The target is peptide-methionine (R)-S-oxide reductase, an enzyme that repairs oxidized methionine in proteins. The site is formed mostly by strands and loops, where aromatic side chains lie among polar and charged ones.

Target sequence: MIDRRATLLAFAASGAAVAGLAASSLAAGWRARAAEAEEGKTFPLVKSDDEWRRLLPSEQYRVLRGHGTEPSGSSPLDREKRAGTFHCAGCDQALFASGDKFESGTGWPSFTRPLDGAVGKRVDRSFFMTRTEVHCANCGGHLGHVFEDGPPPTGLRYCMNGIAMTFKPAANGPA

Starting minibinder, 75 residues: MSEEERREAKRQFREYLERFLSGEMDAAELREALQANPGVREYAGDKFDAILAYSGSAKYLPQIRRAIREYLRAQ

Folding the sequences together gives this model.
């Protein structure tokens, strides 16, 4: 009688430990997902993935939401030389001024600096290298990467996917 | 892409990388070879784009060489 109760208590304790391990495993999975969400940051503009797929042409979606890269030389924005402003194609956030644009020879639109507060950055480890990913600060859309081989004044090269942006020419006769 | 096209793209990509590491191609020649070969881009994906983004700069050449060596060794 006592040994059966002790056995039942041991089984219950083992069951609690198994349930605790199972709960810990589920919590670990949840913590892994939460950590991924935290590393992905939260943004002022949030849309569901289905909304983004509906709003964006497939190649813009692939770049802005899927972290894709357009082929080098494929965007007319690489050759855009008019005065104006480059905006996020996803949310219309102003990102770069034409005055900060330069020819990098890479086949991607390149800038020495973003507009203040326009972008965020994240460490990206791939191809046995560490890169700095750049994304829109408003919607989190992937834009490209920043390098430390740019010209004065910053020494930086923001190497952006042209398809992730739209260009708005300056109005004739800016003040 | 077909399996045969993929095998050829893999072989071409490896050849470009090896010629770059040996000094038979410089960084500009590597970029030109890659840009002329969209089939290699389809195979190599992000690796292709990373090499193009980095190899235009003397500052990053040591890092690119190291990354290419590590990639080839892992194959």
């Amino acid at each position: 009688m006592i040994d059966r109760r002790a056995t039942l208590l041991a089984f219950a304790a083992s069951g609690a430990a198994v349930a605790g391990l199972a709960a810990s495993s589920l919590a670990a999975g949840w913590r892994a997902r939460a950590a991924e969400a935290e590393e992905g940051k939260t943004f002022p503009l949030v849309k569901s993935d289905d909304e983004w797929r509906r709003l964006l042409p497939s190649e813009q979606y692939r770049v802005l939401r899927g972290h894709g890269t357009e082929p080098s030389g494929s965007s007319p924005l690489d050759r855009e030389k008019r005065a104006g402003t480059f905006h996020c194609a996803g949310c219309d956030q102003a990102l770069f001024a034409s005055g900060d644009k330069f020819e990098s020879g890479t086949g991607w639109p390149s800038f020495t600096r973003p507009l203040d507060g326009a972008v965020g950055k994240r460490v990206d480890r791939s191809f046995f290298m560490t890169r700095t990913e750049v994304h829109c600060a408003n919607c989190g859309g992937h834009l490209g990467h920043v390098f430390e081989d740019g010209p004065p004044p910053t020494g930086l090269r923001y190497c952006m996917n042209g398809i992730a942006m739209t260009f708005k020419p300056a109005a004739n006769g800016p003040a | 892409m077909s399996e045969e096209e993929r095998r050829e793209a893999k072989r071409q990509f490896r050849e470009y990388l090896e010629r770059f590491l040996s000094g038979e191609m410089d960084a500009a020649e590597l970029r030109e070879a890659l840009q002329a070969n969209p089939g290699v881009r389809e195979y190599a994906g992000d690796k292709f784009d990373a090499i193009l983004a980095y190899s235009g700069s003397a500052k990053y050449l040591p890092q690119i060489r190291r990354a290419i060596r590590e990639y080839l060794r892992a194959q």

On the target, Trp108, Phe127, Phe128, Met129 and Phe147 offer nonpolar surface, while Arg131, Arg157, Glu148 and Asp149 supply charges. The binder meets them mainly through its fourth and fifth helices. Every structure and binding outcome described here is computed, and none comes from experiment.

## Mutant 1: Ala53

With glutamine in place of Ala53 in the binder's fourth helix, predicted affinity rises. Alanine touches target Phe147 and hydrogen-bonds through its backbone to Arg157. Glutamine keeps both contacts, reaches Trp108 and hydrogen-bonds to Arg131, which probably outweighs a lost contact between binder Ile64 and target Met129. This mutant becomes the incumbent, the best design so far and the basis for the next mutation.

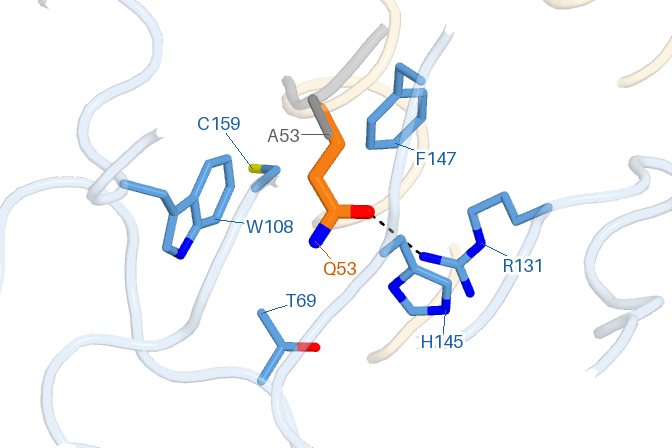
Glutamine (orange) in place of Ala53 (gray), with target residues in blue, including Trp108, Arg131 and Phe147. In every panel, a dashed line is a polar contact in that particular model; the text follows the consensus of the predictions, so the two can differ.

## Mutant 2: Arg41

Phenylalanine in place of Arg41, in the third helix, is predicted to be severely damaging. Both residues rest against target Pro71, but the ring cannot reproduce arginine's hydrogen bond to the Thr69 backbone. Binder Asp46 also loses its bonds to target Ser126 and Arg131. Removing a positive charge near target Arg62 apparently does not compensate, and Arg41 stays.

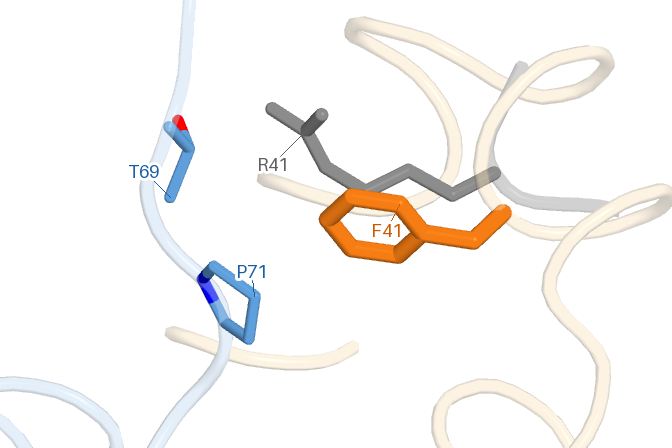
Phenylalanine in place of Arg41 near target Thr69 and Pro71, with the old binder overlaid on the new pose.

## Mutant 3: Glu70

Isoleucine in place of Glu70, in the fifth helix, is inferior by the score and is dropped. Either side chain lies against target Phe128, so the contacts do not explain the difference.

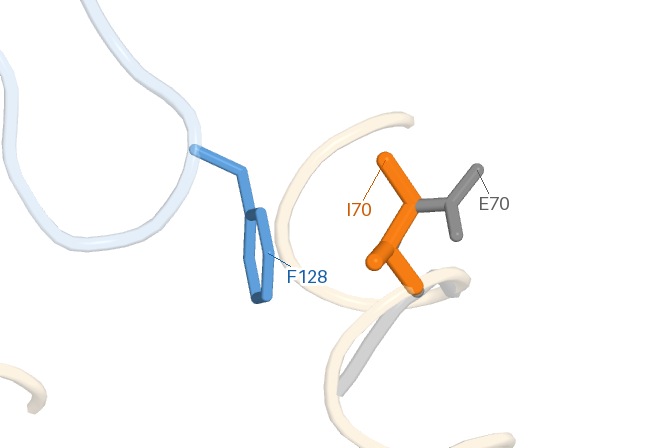
Isoleucine in place of Glu70 beside target Phe128, with the old binder overlaid on the new pose.

## Mutant 4: Tyr54

Alanine in place of Tyr54, in the fourth helix, is predicted to strengthen binding. Tyrosine lies against target Met129, Arg131 and Phe147 and hydrogen-bonds to the Thr130 backbone, whereas alanine only grazes the target. Binder Gln63 now bonds to that backbone, suggesting that removing the bulky ring lets the fifth helix take over the interaction. The new incumbent carries Gln53 and Ala54.

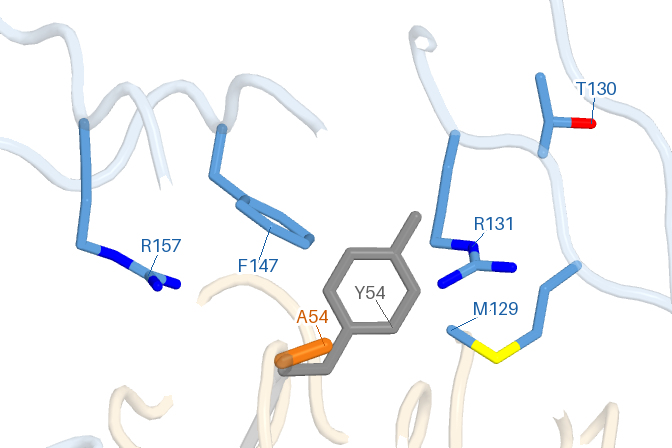
Alanine in place of Tyr54 near target Met129, Thr130, Arg131 and Phe147.

## Mutant 5: Gln63

Glutamate in place of Gln63, in the fifth helix, is predicted to be tolerated, with no clear gain. The similarly shaped side chain keeps the contact with target Met129 and the hydrogen bond to the Thr130 backbone, although binder Lys59 loses its salt bridge to target Glu148. The incumbent is unchanged.

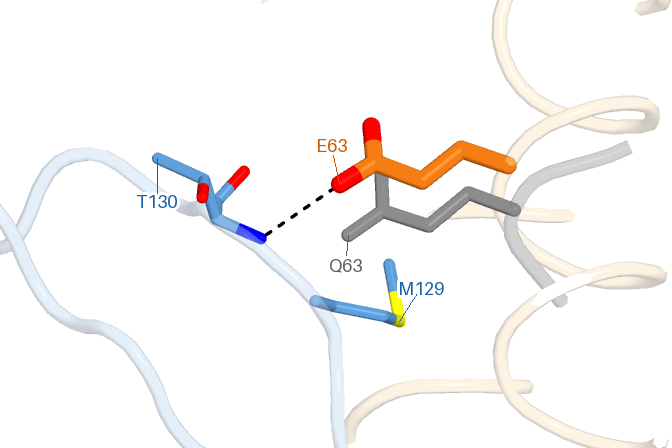
Glutamate in place of Gln63 beside target Met129 and Thr130.

## Mutant 6: Gly56

Arginine in place of Gly56, in the loop after the fourth helix, leaves predicted affinity about level. Glycine has no consistent partner, while arginine touches target Ser104, Thr106 and Arg157, forms a salt bridge with Asp149 and hydrogen-bonds to the target backbone. Repulsion from Arg157 and bonds lost by binder Asp46 and Ser57 may cancel these gains. The mutation is not adopted.

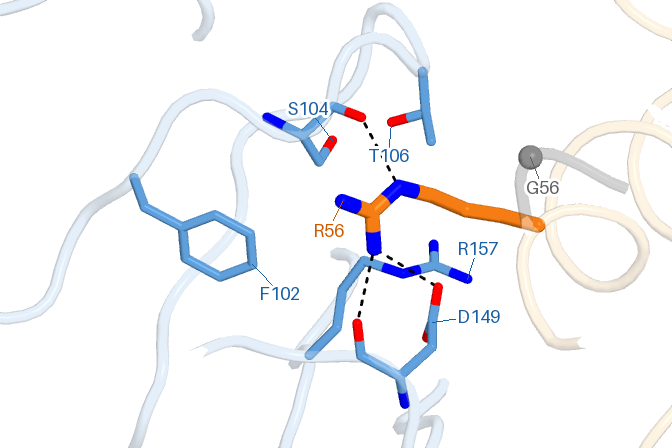
Arginine in place of Gly56 among target Ser104, Thr106, Asp149 and Arg157.

## Mutant 7: Arg41

With phenylalanine in place of Arg41, now alongside Ala54, the modelled interaction again gets much weaker. Contact with target Pro71 survives, but the bond to the Thr69 backbone disappears, as do binder Asp46's bonds. A new hydrogen bond from binder Asp49 to Thr69 seems a poor substitute, and arginine is retained.

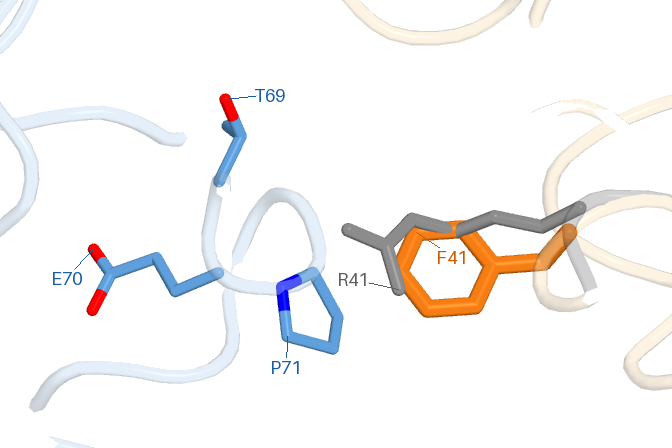
Phenylalanine in place of Arg41 beside target Thr69, Glu70 and Pro71.

## Mutant 8: Asp46

Glutamate in place of Asp46, in the fourth helix, is predicted to weaken binding. The salt bridge to target Arg131 persists, but the longer side chain loses the hydrogen bond to Ser126 and approaches negatively charged Asp124. Length therefore appears to matter even when charge is conserved, and aspartate stays.

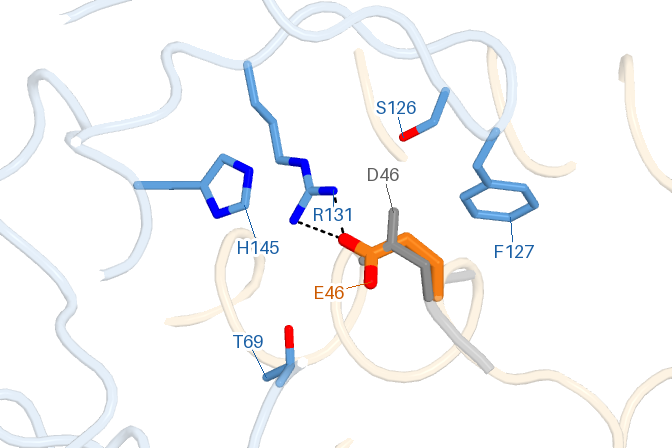
Glutamate in place of Asp46 near target Ser126, Phe127 and Arg131.

## Mutant 9: Asp49

With glutamate in place of Asp49, also in the fourth helix, predicted affinity falls. Aspartate touches only target Thr69, whereas glutamate adds Pro71, Trp108 and a hydrogen bond to the Ser72 backbone. Binder Asp46 meanwhile loses its bonds, so the extra reach may disturb the neighbouring fit. The mutation is discarded.

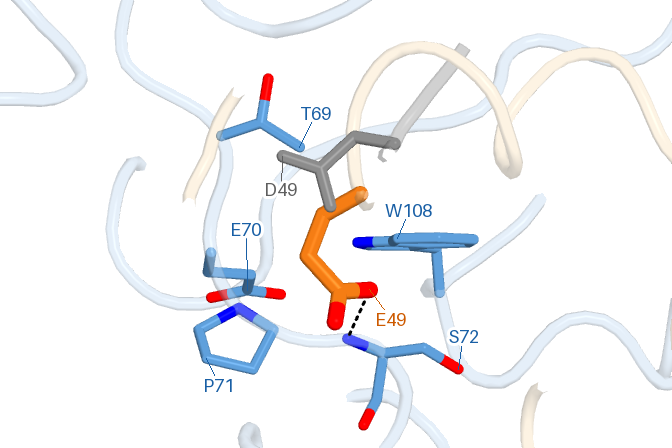
Glutamate in place of Asp49 among target Thr69, Pro71, Ser72 and Trp108.

## Mutant 10: Gln53

Glutamate in place of Gln53 is inferior to the incumbent by the score. The hydrogen bond to target Arg131 becomes a salt bridge, and contacts with His145 and Cys159 appear, but binder Asp46 loses Arg131 and Ser126. The two acids may compete for one arginine, or a charge may be costly to bury among aromatic rings. Glutamine is kept.

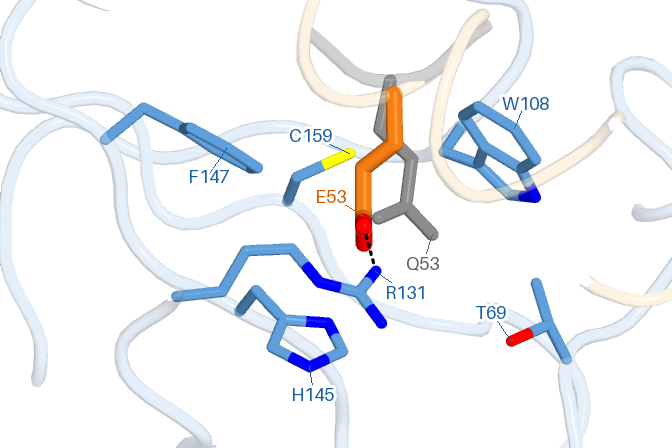
Glutamate in place of Gln53 among target Trp108, Arg131, His145, Phe147 and Cys159.

## Mutant 11: Asp46

Proline in place of Asp46 is predicted to be highly damaging and is rejected. The bonds to target Ser126 and Arg131 give way to faint contact with Arg62 and Thr69, and the binder shifts on the target. Proline lacks both a charge and a backbone amide hydrogen, so it may distort the helix while removing an anchor.

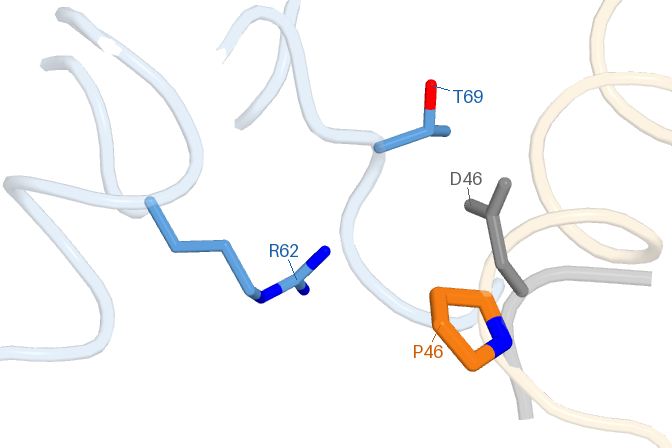
Proline in place of Asp46 near target Arg62 and Thr69, with the old binder overlaid on the new pose.

## Mutant 12: Lys59

With asparagine in place of Lys59, in the fifth helix, the modelled interaction gets weaker. Lysine lies along target Glu148 and forms a salt bridge with it, while the short, neutral asparagine hardly reaches it. This loss probably contributes, perhaps together with the loss of binder Asp46's bonds. Lysine stays.

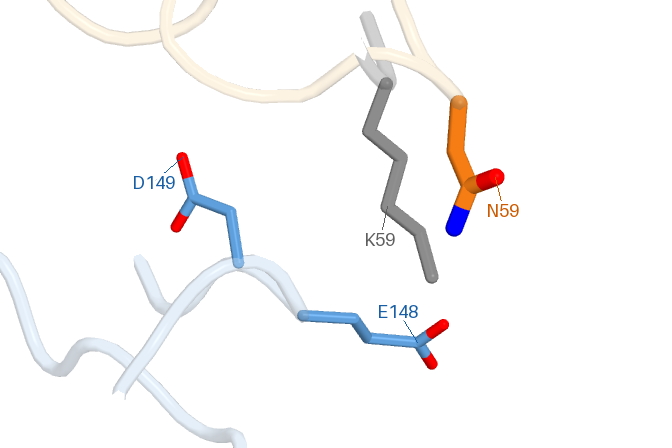
Asparagine in place of Lys59 near target Glu148 and Asp149.

## Mutant 13: Ala67

Isoleucine in place of Ala67, in the fifth helix, is far inferior by the score. It keeps alanine's contacts with target Phe128 and Met129 and adds Phe127, but binder Asp46 and Lys59 lose contacts elsewhere. The branched side chain may be too bulky for the helix to sit as before. Alanine is retained.

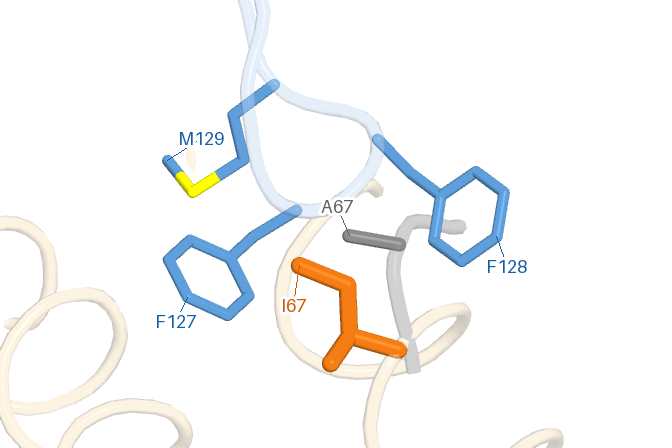
Isoleucine in place of Ala67 beside target Phe127, Phe128 and Met129.

## Mutant 14: Glu70

With isoleucine in place of Glu70, this time alongside Ala54, predicted affinity falls steeply. Contact with target Phe128 again persists, offering no local explanation. Binder Asp46 switches to target Arg62 and Thr69, and binder Gln53 loses its bond to Arg131, so the effect may be indirect. The incumbent stands.

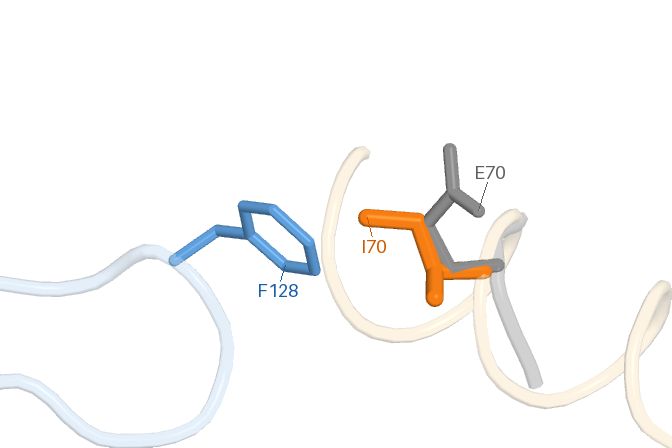
Isoleucine in place of Glu70 near target Phe128, with the old binder superposed on the new pose.

## Mutant 15: Lys59

Glutamate in place of Lys59 is predicted to weaken binding greatly and is dropped. The salt bridge with target Glu148 becomes a pairing of negative charges, and binder Tyr60 loses its hydrogen bond to that residue's backbone. Repulsion plausibly explains why this costs more than asparagine does.

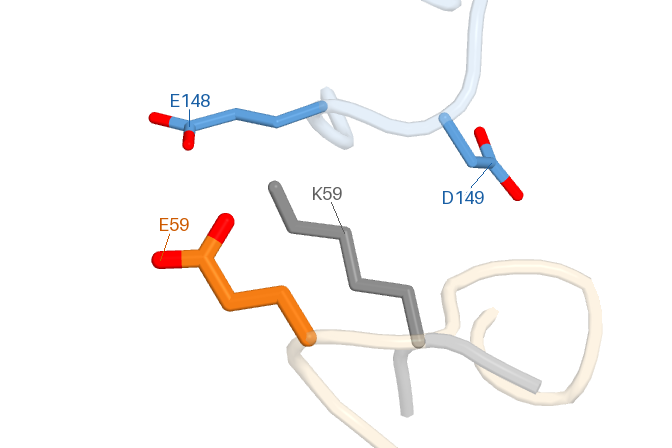
Glutamate in place of Lys59 beside target Glu148 and Asp149.

## Mutant 16: Lys59

Tyrosine in place of Lys59 is far inferior by the score. It still touches target Glu148, but offers a hydrogen bond instead of a salt bridge. Together, the replacements suggest that positive charge matters here, with the ring's bulk possibly adding a penalty. Lysine is kept.

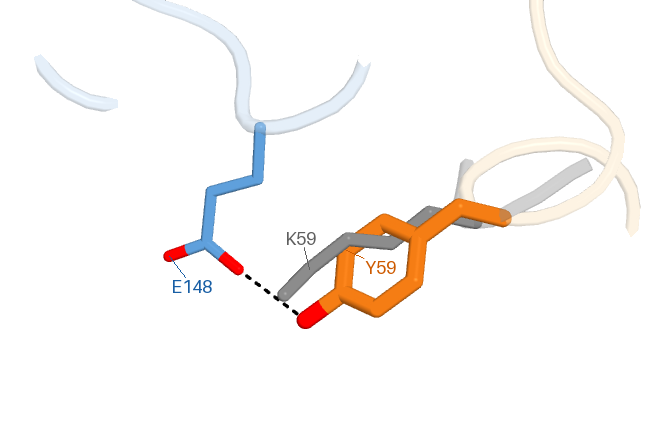
Tyrosine in place of Lys59 beside target Glu148, with the old binder overlaid on the new pose.

## Mutant 17: Leu52

With phenylalanine in place of Leu52, in the fourth helix, the modelled interaction gets much weaker. The ring keeps leucine's contact with target Trp108 and adds Ser72, but binder Asp46 loses its bonds and binder Tyr71 leaves target Phe128. Crowding near Trp108 may be responsible, and the mutation is discarded.

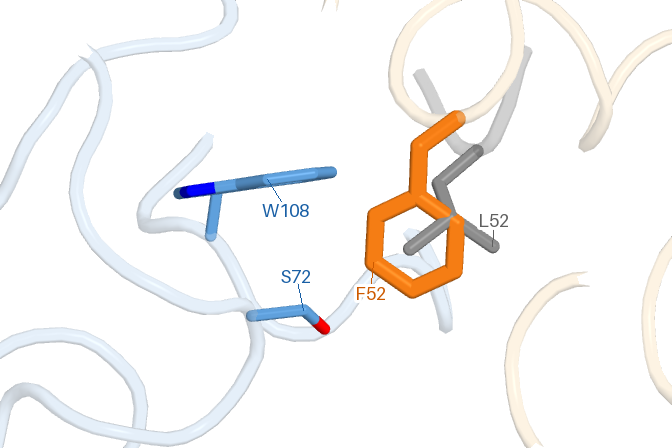
Phenylalanine in place of Leu52 beside target Ser72 and Trp108.

## Final design and target preferences

The best design carries glutamine in place of Ala53 and alanine in place of Tyr54. It is far superior to the start by the score, and its interface is predicted with confidence.

Final sequence: MSEEERREAKRQFREYLERFLSGEMDAAELREALQANPGVREYAGDKFDAILQASGSAKYLPQIRRAIREYLRAQ

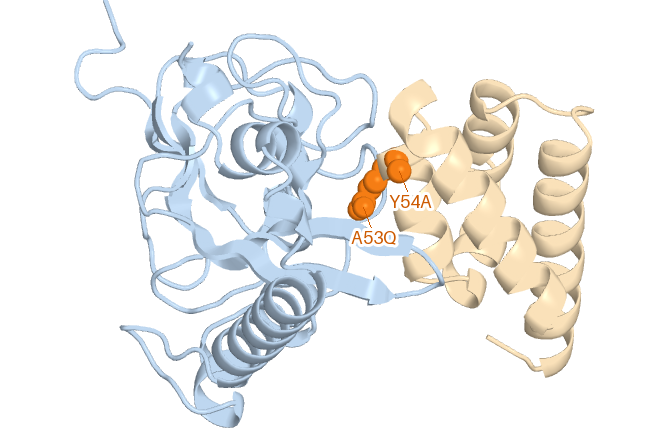
The final complex, with the target pale blue, the binder pale orange, and the Gln53 and Ala54 side chains as orange spheres.

The predictions favor a fourth helix that presents leucine at 52 to target Trp108, neutral glutamine at 53 to Trp108, Phe147 and Arg131, and a small residue at 54. On the fifth helix, they favor glutamine or glutamate at 63 for the target's Thr130 backbone, and a small residue at 67 and glutamate rather than isoleucine at 70 beside Phe128. Around this core, the preferred anchors are arginine at 41 for the target's Thr69 backbone, aspartate at 46 for Ser126 and Arg131, and lysine at 59 for Glu148.

The predictions argue against added bulk at 52 and 67, longer acids at 46 and 49, a negative charge at 53, proline at 46, and removal of the basic side chains at 41 and 59. Extra contacts at one position are a poor guide by themselves, since they often come with losses elsewhere in the modelled interface.